Antibody mutations against the molybdopterin synthase sulfur carrier subunit

The starting design is an antibody Fv that sits over the C-terminal tail of the molybdopterin synthase sulfur carrier subunit and a neighbouring hydrophobic surface. Every structure and binding verdict here is computed, not measured.

Target: MSGTVNVKILFFAKAREIFGKSVDYLEVETPITHKNLLEIIVNHYSLNQLRNQIILSINQDFLEPGDQILTLKPGDELAVIPPLSGG

Starting design: VH: EVQLVESGGGLVQPGRSLRLSCAASGFTSSYSVDHWARQVPGKGLEWVSGIDVILKRIEYADSVKGRFAMSRDNAKNSLYLEMNSLRTEDTALYYCAKFYVTVKDGTEYIGGVWGQGTTVTVSS VL: DIQMTQSPSSLSASVGDRVTITCRASQSVSKELSWYQQKPGKAPKLLINSASTLQSGVPPWFSGSGSGTDFTLTISSLQPEDFATYYCQQYESAPWTFGQGTKVEIK

The two are predicted to dock like this:
């Protein structure tokens, strides 16, 4: 059964600079693929400069990019981390 | 406690190959950029190569590009450097290092750890 | 490639002295700069990341500052264990270049 949950999103480094704040809360559909979650975040927060470079963690577990399906829960904590090296 | 141990160094002739290994223990972070650096005795540090373990992006210094290949074995938490077509100027002490990220209580922590190095001597 | 130039290349100082080491990047590296300490026969030890954030266990008399192209490592009161060679390294873009090092020697 699909639905939405409210998640906490933390922004670090360049992502924080672009967004202008260090924290926000967002309603996100679940279940959702890692790829689609990343696209929602990039589009919603205007992080296009960082497209394909953002590293996500969920509750402090870092995720490899891909098509894996994520089941988000209310109060989950996402971190948006630009890579240690911009490339 | 995070520890890195390099191995695989030795004396080889120019044009030959060596494979360096770096075994990591005590490591709990899943995001790092792992890298090799080298140092000629009495000289400064030179960055050799790095791999972003999440994005899988690998980069090389121009001096080794096309000759060296870096890889990881995630299951063994091990890092490798295959060094081909070795030259005398590749002679150095080779270090592996991890530059890593931990997020805790809303805060990003960045850490770094280096091994003690393994010596590669390329000589006729 | 981003070139990192340290100054001075070496210096002599006494215990208790304030020591300042600078690092200049050939182009902006924002705050993506680390400082390392290396003692003879030992691996480099990370002291500071992100220009100014001290690593756990690093003595409080070390500090870092700067952003963009100009960075400073300060040792506010040099201790006997602080005689070493210090390196900056940028990690904004590959290759992650090091400065040439600054050797801090006993006077």
């Amino acid at each position: 059964m699909s639905g939405t949950v409210n998640v906490k999103i933390l922004f670090f480094a360049k992502a924080r600079e672009i967004f202008g704040k260090s924290v926000d809360y967002l309603e996100v559909e679940t279940p959702i693929t890692h790829k689609n979650l990343l696209e929602i975040i990039v589009n919603h927060y205007s992080l296009n400069q960082l497209r394909n470079q953002i590293i996500l963690s969920i509750n402090q577990d870092f995720l490899e990019p891909g098509d894996q399906i994520l089941t988000l829960k209310p109060g989950d904590e996402l971190a948006v981390i630009p890579p240690l090296s911009g490339g | 406690e995070v520890q890195l141990v390099e191995s695989g160094g030795g004396l080889v002739q120019p044009g030959r190959s060596l494979r360096l290994s770096c075994a990591a223990s005590g490591f709990t972070s899943s995001y790092s950029v792992d890298h090799w650096a080298r140092q000629v005795p009495g000289k400064g540090l030179e960055w050799v190569s790095g791999i972003d373990v999440i994005l899988k992006r690998i980069e090389y210094a121009d001096s080794v590009k096309g000759r060296f290949a870096m890889s990881r074995d995630n299951a063994k938490n091990s890092l490798y450097l295959e060094m081909n077509s070795l030259r005398t100027e590749d002679t150095a002490l080779y270090y592996c290092a991890k530059f890593y990220v931990t997020v805790k209580d809303g805060t990003e922590y960045i850490g770094g750890v280096w091994g003690q190095g393994t010596t590669v001597t390329v000589s006729s | 490639d981003i070139q990192m130039t340290q100054s001075p290349s070496s210096l002599s100082a006494s215990v208790g002295d304030r020591v300042t080491i600078t690092c200049r990047a050939s182009q902006s590296v924002s705050k993506e700069l680390s400082w390392y300490q290396q003692k003879p026969g030992k691996a480099p030890k990370l002291l500071i990341n992100s220009a100014s954030t001290l690593q756990s266990g690093v003595p409080p008399w070390f500090s870092g500052s700067g952003s963009g192209t100009d960075f400073t490592l300060t040792i506010s009161s040099l201790q006997p264990e602080d005689f070493a060679t210090y390196y900056c390294q940028q990690y904004e873009s590959a290759p992650w270049t090091f400065g040439q090092g600054t050797k801090v020697e006993i006077k």

Numbering is sequential along each chain. Heavy Y31, V33, F99, V101 and I110 and light W96 surround target L84. Heavy V103 and E108 rest on target F12, heavy I54 and L55 lie against target I55, and heavy K56 forms a salt bridge with target E64. Each candidate is compared with the baseline, the best design so far.

1. Q: Is there any predicted binding benefit from heavy Y31W with heavy V103L?
A: None; the pair is a large liability. Heavy Y31 packs on target I55, F62 and L84 and hydrogen-bonds to the L84 backbone, while heavy V103 touches target F12. The candidate has no reliable pose. Tryptophan may fit the tyrosine's site poorly, but either mutation could be responsible.

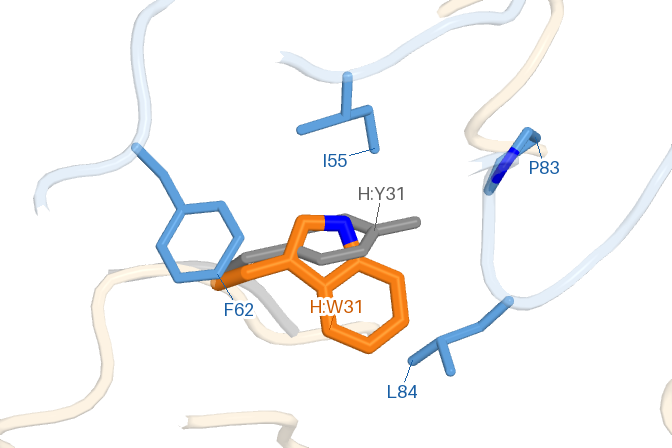
Heavy Y31W is overlaid on the earlier pose near target I55, F62 and L84, with the old side chain gray, the new one orange and target residues blue. Dashes in these pictures mark polar contacts in a single prediction; some don't hold up in repeat predictions, and the text doesn't count them.

2. Q: Is binding gained or reduced with heavy Y31M and light S93Q?
A: Greatly reduced, by prediction. Methionine lacks the ring and hydroxyl of heavy Y31, whereas light S93 only grazes target S85 and G87. With no dependable placement to inspect, the tyrosine's loss is only the likelier cause.

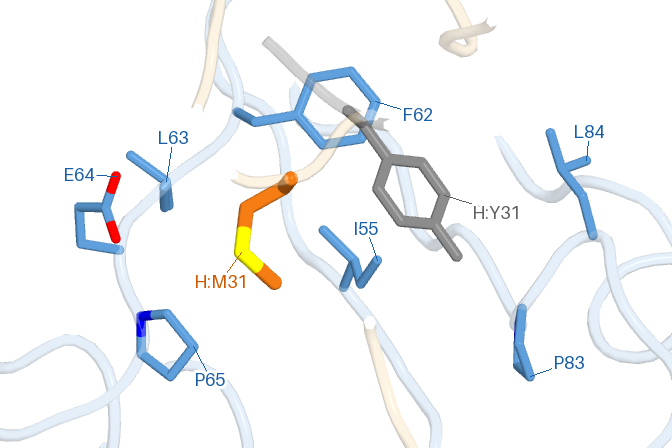
Heavy Y31M is shown with target I55, F62 and L84.

3. Q: Does the heavy V33L, heavy T107Y candidate retain, exceed or fall short of the baseline's binding?
A: It is predicted to fall far short. Heavy V33 packs on target L84, and heavy T107 brushes target F12. Both replacements are larger and might crowd the interface, but the pose is too uncertain to tell.

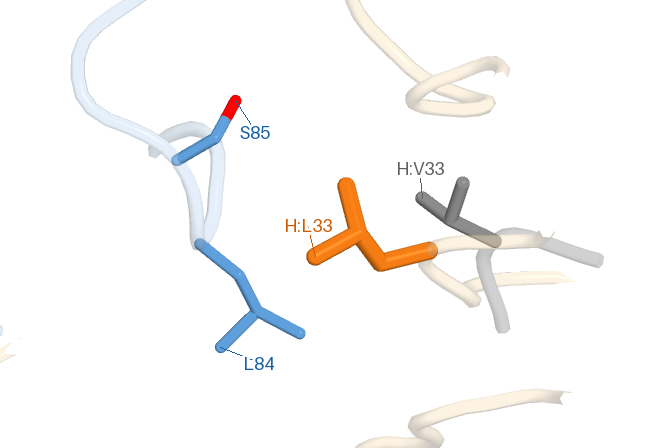
Heavy V33L is shown with target L84 and S85.

4. Q: Does heavy S32T with heavy V103T outperform the baseline?
A: No, it underperforms badly in the prediction and has no clear pose. Heavy S32 has no lasting target contact, so any effect there may be on loop shape. Threonine at heavy 103 puts a hydroxyl where a methyl suited the nonpolar ring of target F12.

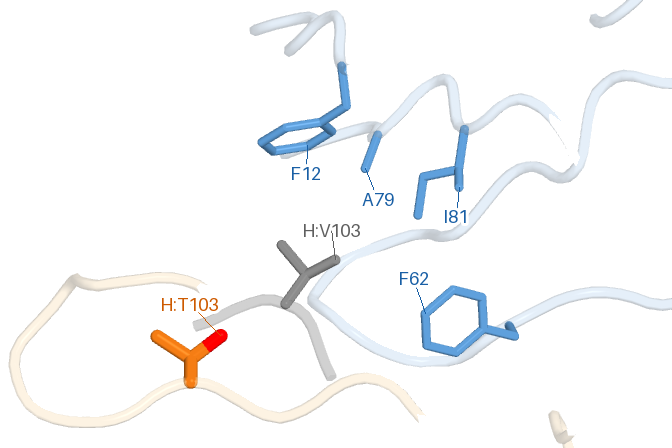
Heavy V103T is overlaid on the earlier pose near target F12, F62 and I81.

5. Q: Is the heavy S32V, heavy I54V candidate predicted to bind more strongly?
A: No, much more weakly, and it cannot be placed reliably. Valine shortens heavy I54, which packs on target I55 and E64, and adds a branch at heavy 32. Lost packing and a disturbed loop are both plausible.

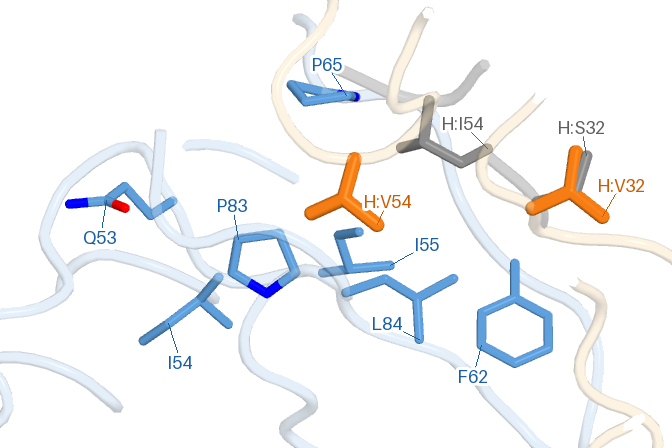
Heavy I54V and S32V are overlaid on the earlier pose near target I55, F62 and L84.

6. Q: Is there any predicted benefit from heavy Y31G with heavy S32H?
A: None; the cost is large. Glycine removes the side chain that spans target I55, F62 and L84, and histidine adds bulk next door. No convincing pose emerges to suggest that histidine can stand in.

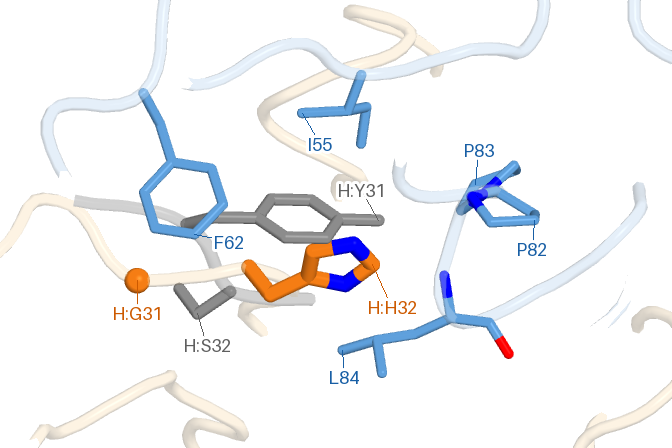
Heavy Y31G and S32H are overlaid on the earlier pose near target I55, F62 and L84.

7. Q: Is binding gained or reduced with heavy L55R and light S93T?
A: Sharply reduced, as modelled. Heavy L55 packs on target Q53, I55 and P83, a mostly nonpolar spot that probably suits a charge poorly. The binder's position becomes uncertain, and a contribution from the light mutation cannot be excluded.

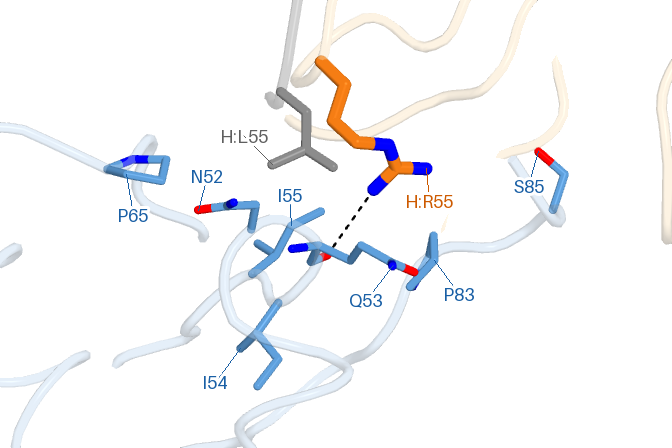
Heavy L55R is shown with target Q53, I55 and P83.

8. Q: Does the heavy V103I, heavy E108L candidate retain, exceed or fall short of the baseline's binding?
A: It is predicted to exceed it, and becomes the baseline. Both old residues pack only on target F12. Heavy I103 also reaches target Q60 and F62, and heavy L108 adds target I81 while removing a charge from a hydrophobic patch. Elsewhere, heavy I54 gains target F62 and heavy L55 loses target Q53. Fuller nonpolar coverage probably explains the gain, which belongs to the pair.

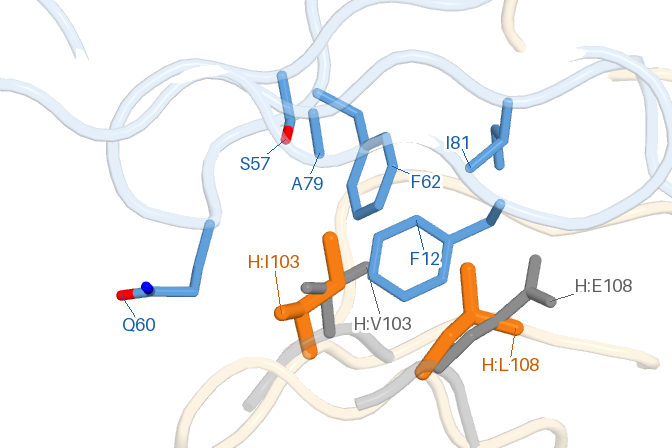
Heavy V103I and E108L are shown with target F12, Q60, F62 and I81.

9. Q: Does heavy Y31S with heavy K56H outperform the baseline?
A: No, it is predicted to do far worse and lacks a trustworthy pose. Serine is too short to replace heavy Y31, which now also packs on target I81. Histidine, usually uncharged, is a poor substitute in the salt bridge from heavy K56 to target E64.

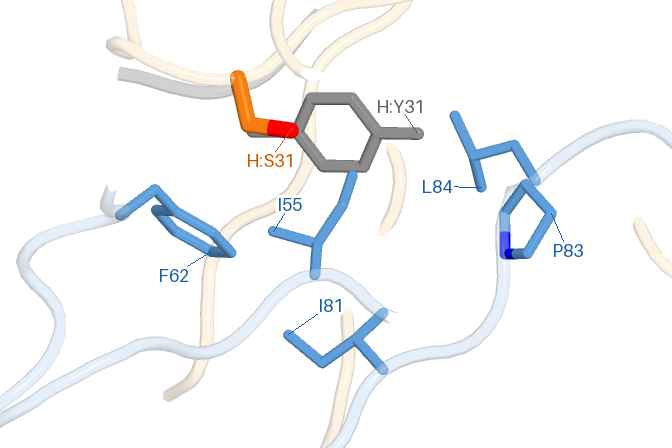
Heavy Y31S is shown with target I55, F62, I81 and L84.

10. Q: Is the heavy Y31F, light E92L candidate predicted to bind more strongly?
A: No, far more weakly. Heavy F31 keeps target I55 and F62 but loses I81 and L84, including the hydrogen bond, which points to the missing hydroxyl. Light L92 loses the backbone bond to target G86, and heavy S30 its bond to the target F62 backbone. New bonds from light S30 to target E17 and light W96 to the target S85 backbone evidently do not compensate.

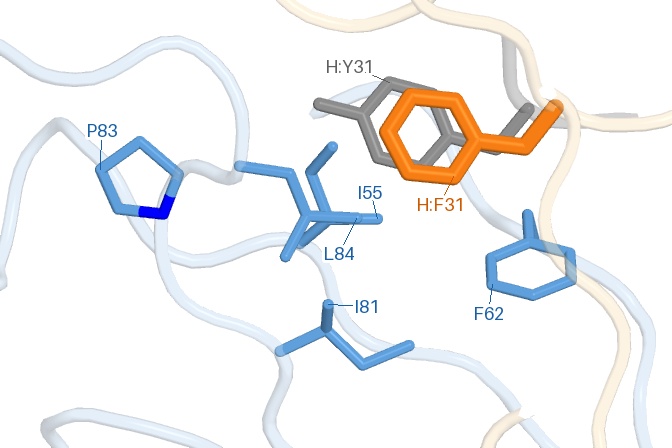
Heavy Y31F is shown with target I55, F62, I81 and L84.

11. Q: Is there any predicted benefit from light E32D with light E92G?
A: No benefit, no harm; the baseline stays. Light 32 loses a faint contact with target L84, and light 92 trades its backbone bond to target G86 for a glancing touch on S85. These contacts seem dispensable, which makes heavy Y31F the stronger suspect in candidate 10.

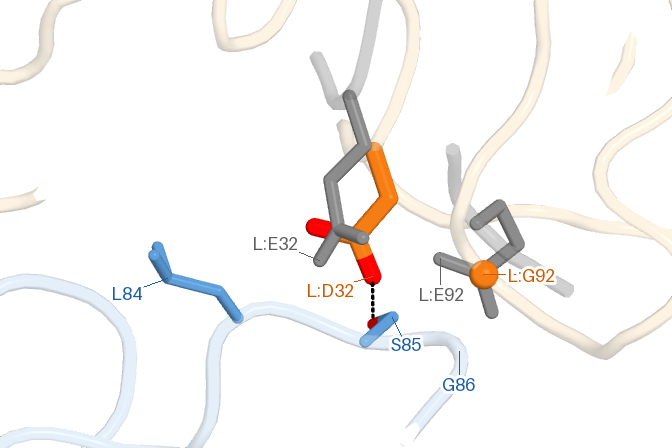
Light E92G and E32D are shown with target L84, S85 and G86.

12. Q: Is binding gained or reduced with heavy S32I and heavy I103K?
A: Predicted binding is greatly reduced. Heavy K103 gives up packing on target F12, Q60 and F62 for a salt bridge with E77. The binder shifts: heavy I32 now packs on target F12, F62 and L84, while heavy Y31 loses target I55 and F62. The new contacts appear not to repay the ones they displace.

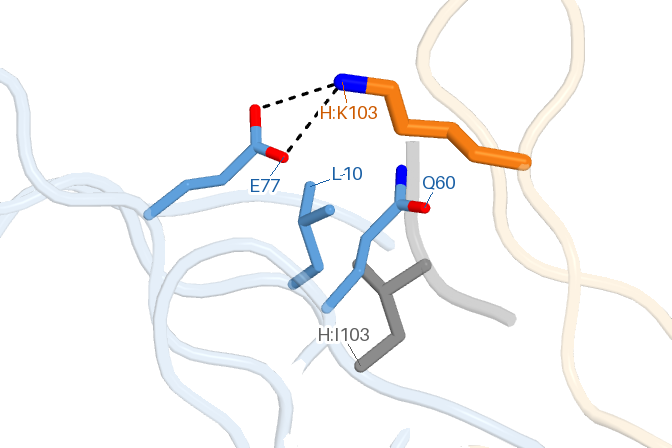
Heavy I103K is shown near target L10, Q60 and E77, with the old binder overlaid on the new pose.

13. Q: Does the heavy S30V, heavy I103D candidate retain, exceed or fall short of the baseline's binding?
A: It falls far short in the prediction, with no settled pose. Valine lacks the hydroxyl of heavy S30, a residue that hydrogen-bonds to the target F62 backbone. Aspartate brings a charge to the rings of target F12 and F62, where it is probably costly to bury.

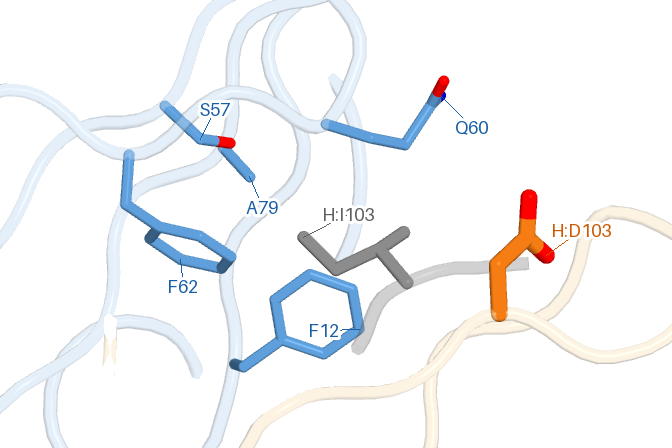
Heavy I103D is overlaid on the earlier pose near target F12, Q60 and F62.

14. Q: Does heavy S30N with heavy V101A outperform the baseline?
A: Yes, it is predicted to, and both mutations carry forward. Heavy N30 keeps the bond to the target F62 backbone, packs on F62 and adds a hydrogen bond to D61. Heavy A101 loses target I81 but keeps F62 and L84. Heavy V33 and D52 gain contacts with target S85, the latter including a hydrogen bond. The smaller alanine may let the binder seat better, though neither mutation is tested alone.

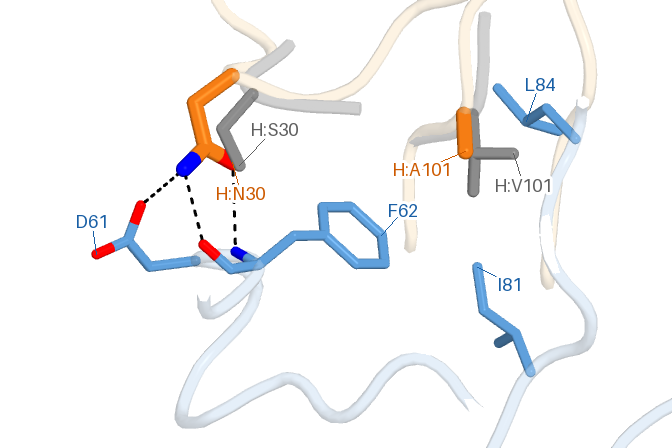
Heavy V101A and S30N are shown with target D61, F62, I81 and L84.

15. Q: Is the heavy G106E, light S30Y candidate predicted to bind more strongly?
A: Yes, and it becomes the baseline. Heavy G106 only skims target L10 and F12, whereas glutamate packs on K8 and L10 and forms a salt bridge with K8, despite the like charge of nearby E77. Light 30, previously without steady contact, now packs on target K14 and E17 and hydrogen-bonds to E17. Either extension of the interface could account for the gain.

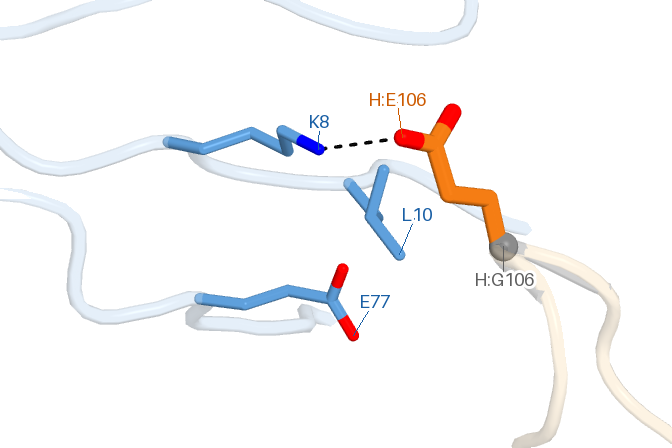
Heavy G106E is shown with target K8, L10 and E77.

16. Q: Is there any predicted benefit from heavy Y31F with heavy Y100D?
A: None; the pair is a serious liability. Heavy F31 again loses target I81 and L84 and the hydrogen bond. Heavy 100 loses its marginal touch on target L84, heavy D52 lets go of target S85, and heavy I54 of target L63. The same losses at heavy 31 with a different partner mutation strengthen the case for the hydroxyl.

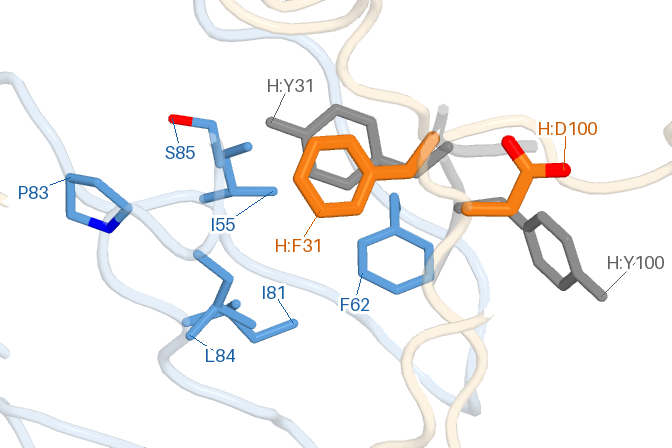
Heavy Y31F and Y100D are shown with target I55, F62, L84 and S85.

The best design overall is candidate 15, carrying heavy S30N, V101A, V103I, G106E and E108L and light S30Y. It is predicted to bind far better than the start, with a confidently modelled interface.

Final design: VH: EVQLVESGGGLVQPGRSLRLSCAASGFTSNYSVDHWARQVPGKGLEWVSGIDVILKRIEYADSVKGRFAMSRDNAKNSLYLEMNSLRTEDTALYYCAKFYATIKDETLYIGGVWGQGTTVTVSS VL: DIQMTQSPSSLSASVGDRVTITCRASQSVYKELSWYQQKPGKAPKLLINSASTLQSGVPPWFSGSGSGTDFTLTISSLQPEDFATYYCQQYESAPWTFGQGTKVEIK

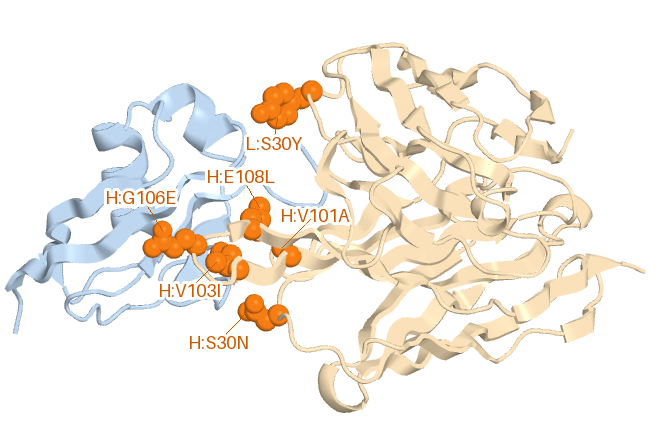
The final complex shows the target in pale blue, the binder in pale orange and side chains that differ from the start as orange spheres.

The predictions favor a hydrophobic core over target F12, I55, F62, I81 and L84. It wants tyrosine at heavy 31, supplying both a ring and a bond to the target L84 backbone, and nonpolar side chains at heavy 33, 54, 55, 99, 101, 103 and 108. Alanine suffices at heavy 101, while isoleucine at 103 and leucine at 108 work well together.

Around that core, the predictions favor matched polar partners: heavy N30 for the target F62 backbone, heavy D52 and R57 for target S85, heavy K56 for target E64, heavy E106 for target K8, and light Y30 for target E17.

They argue against replacing heavy Y31, enlarging heavy S32, or putting polar or charged groups at heavy 103 or arginine at heavy 55. Because every candidate pairs two mutations, these single-position lessons remain inferences.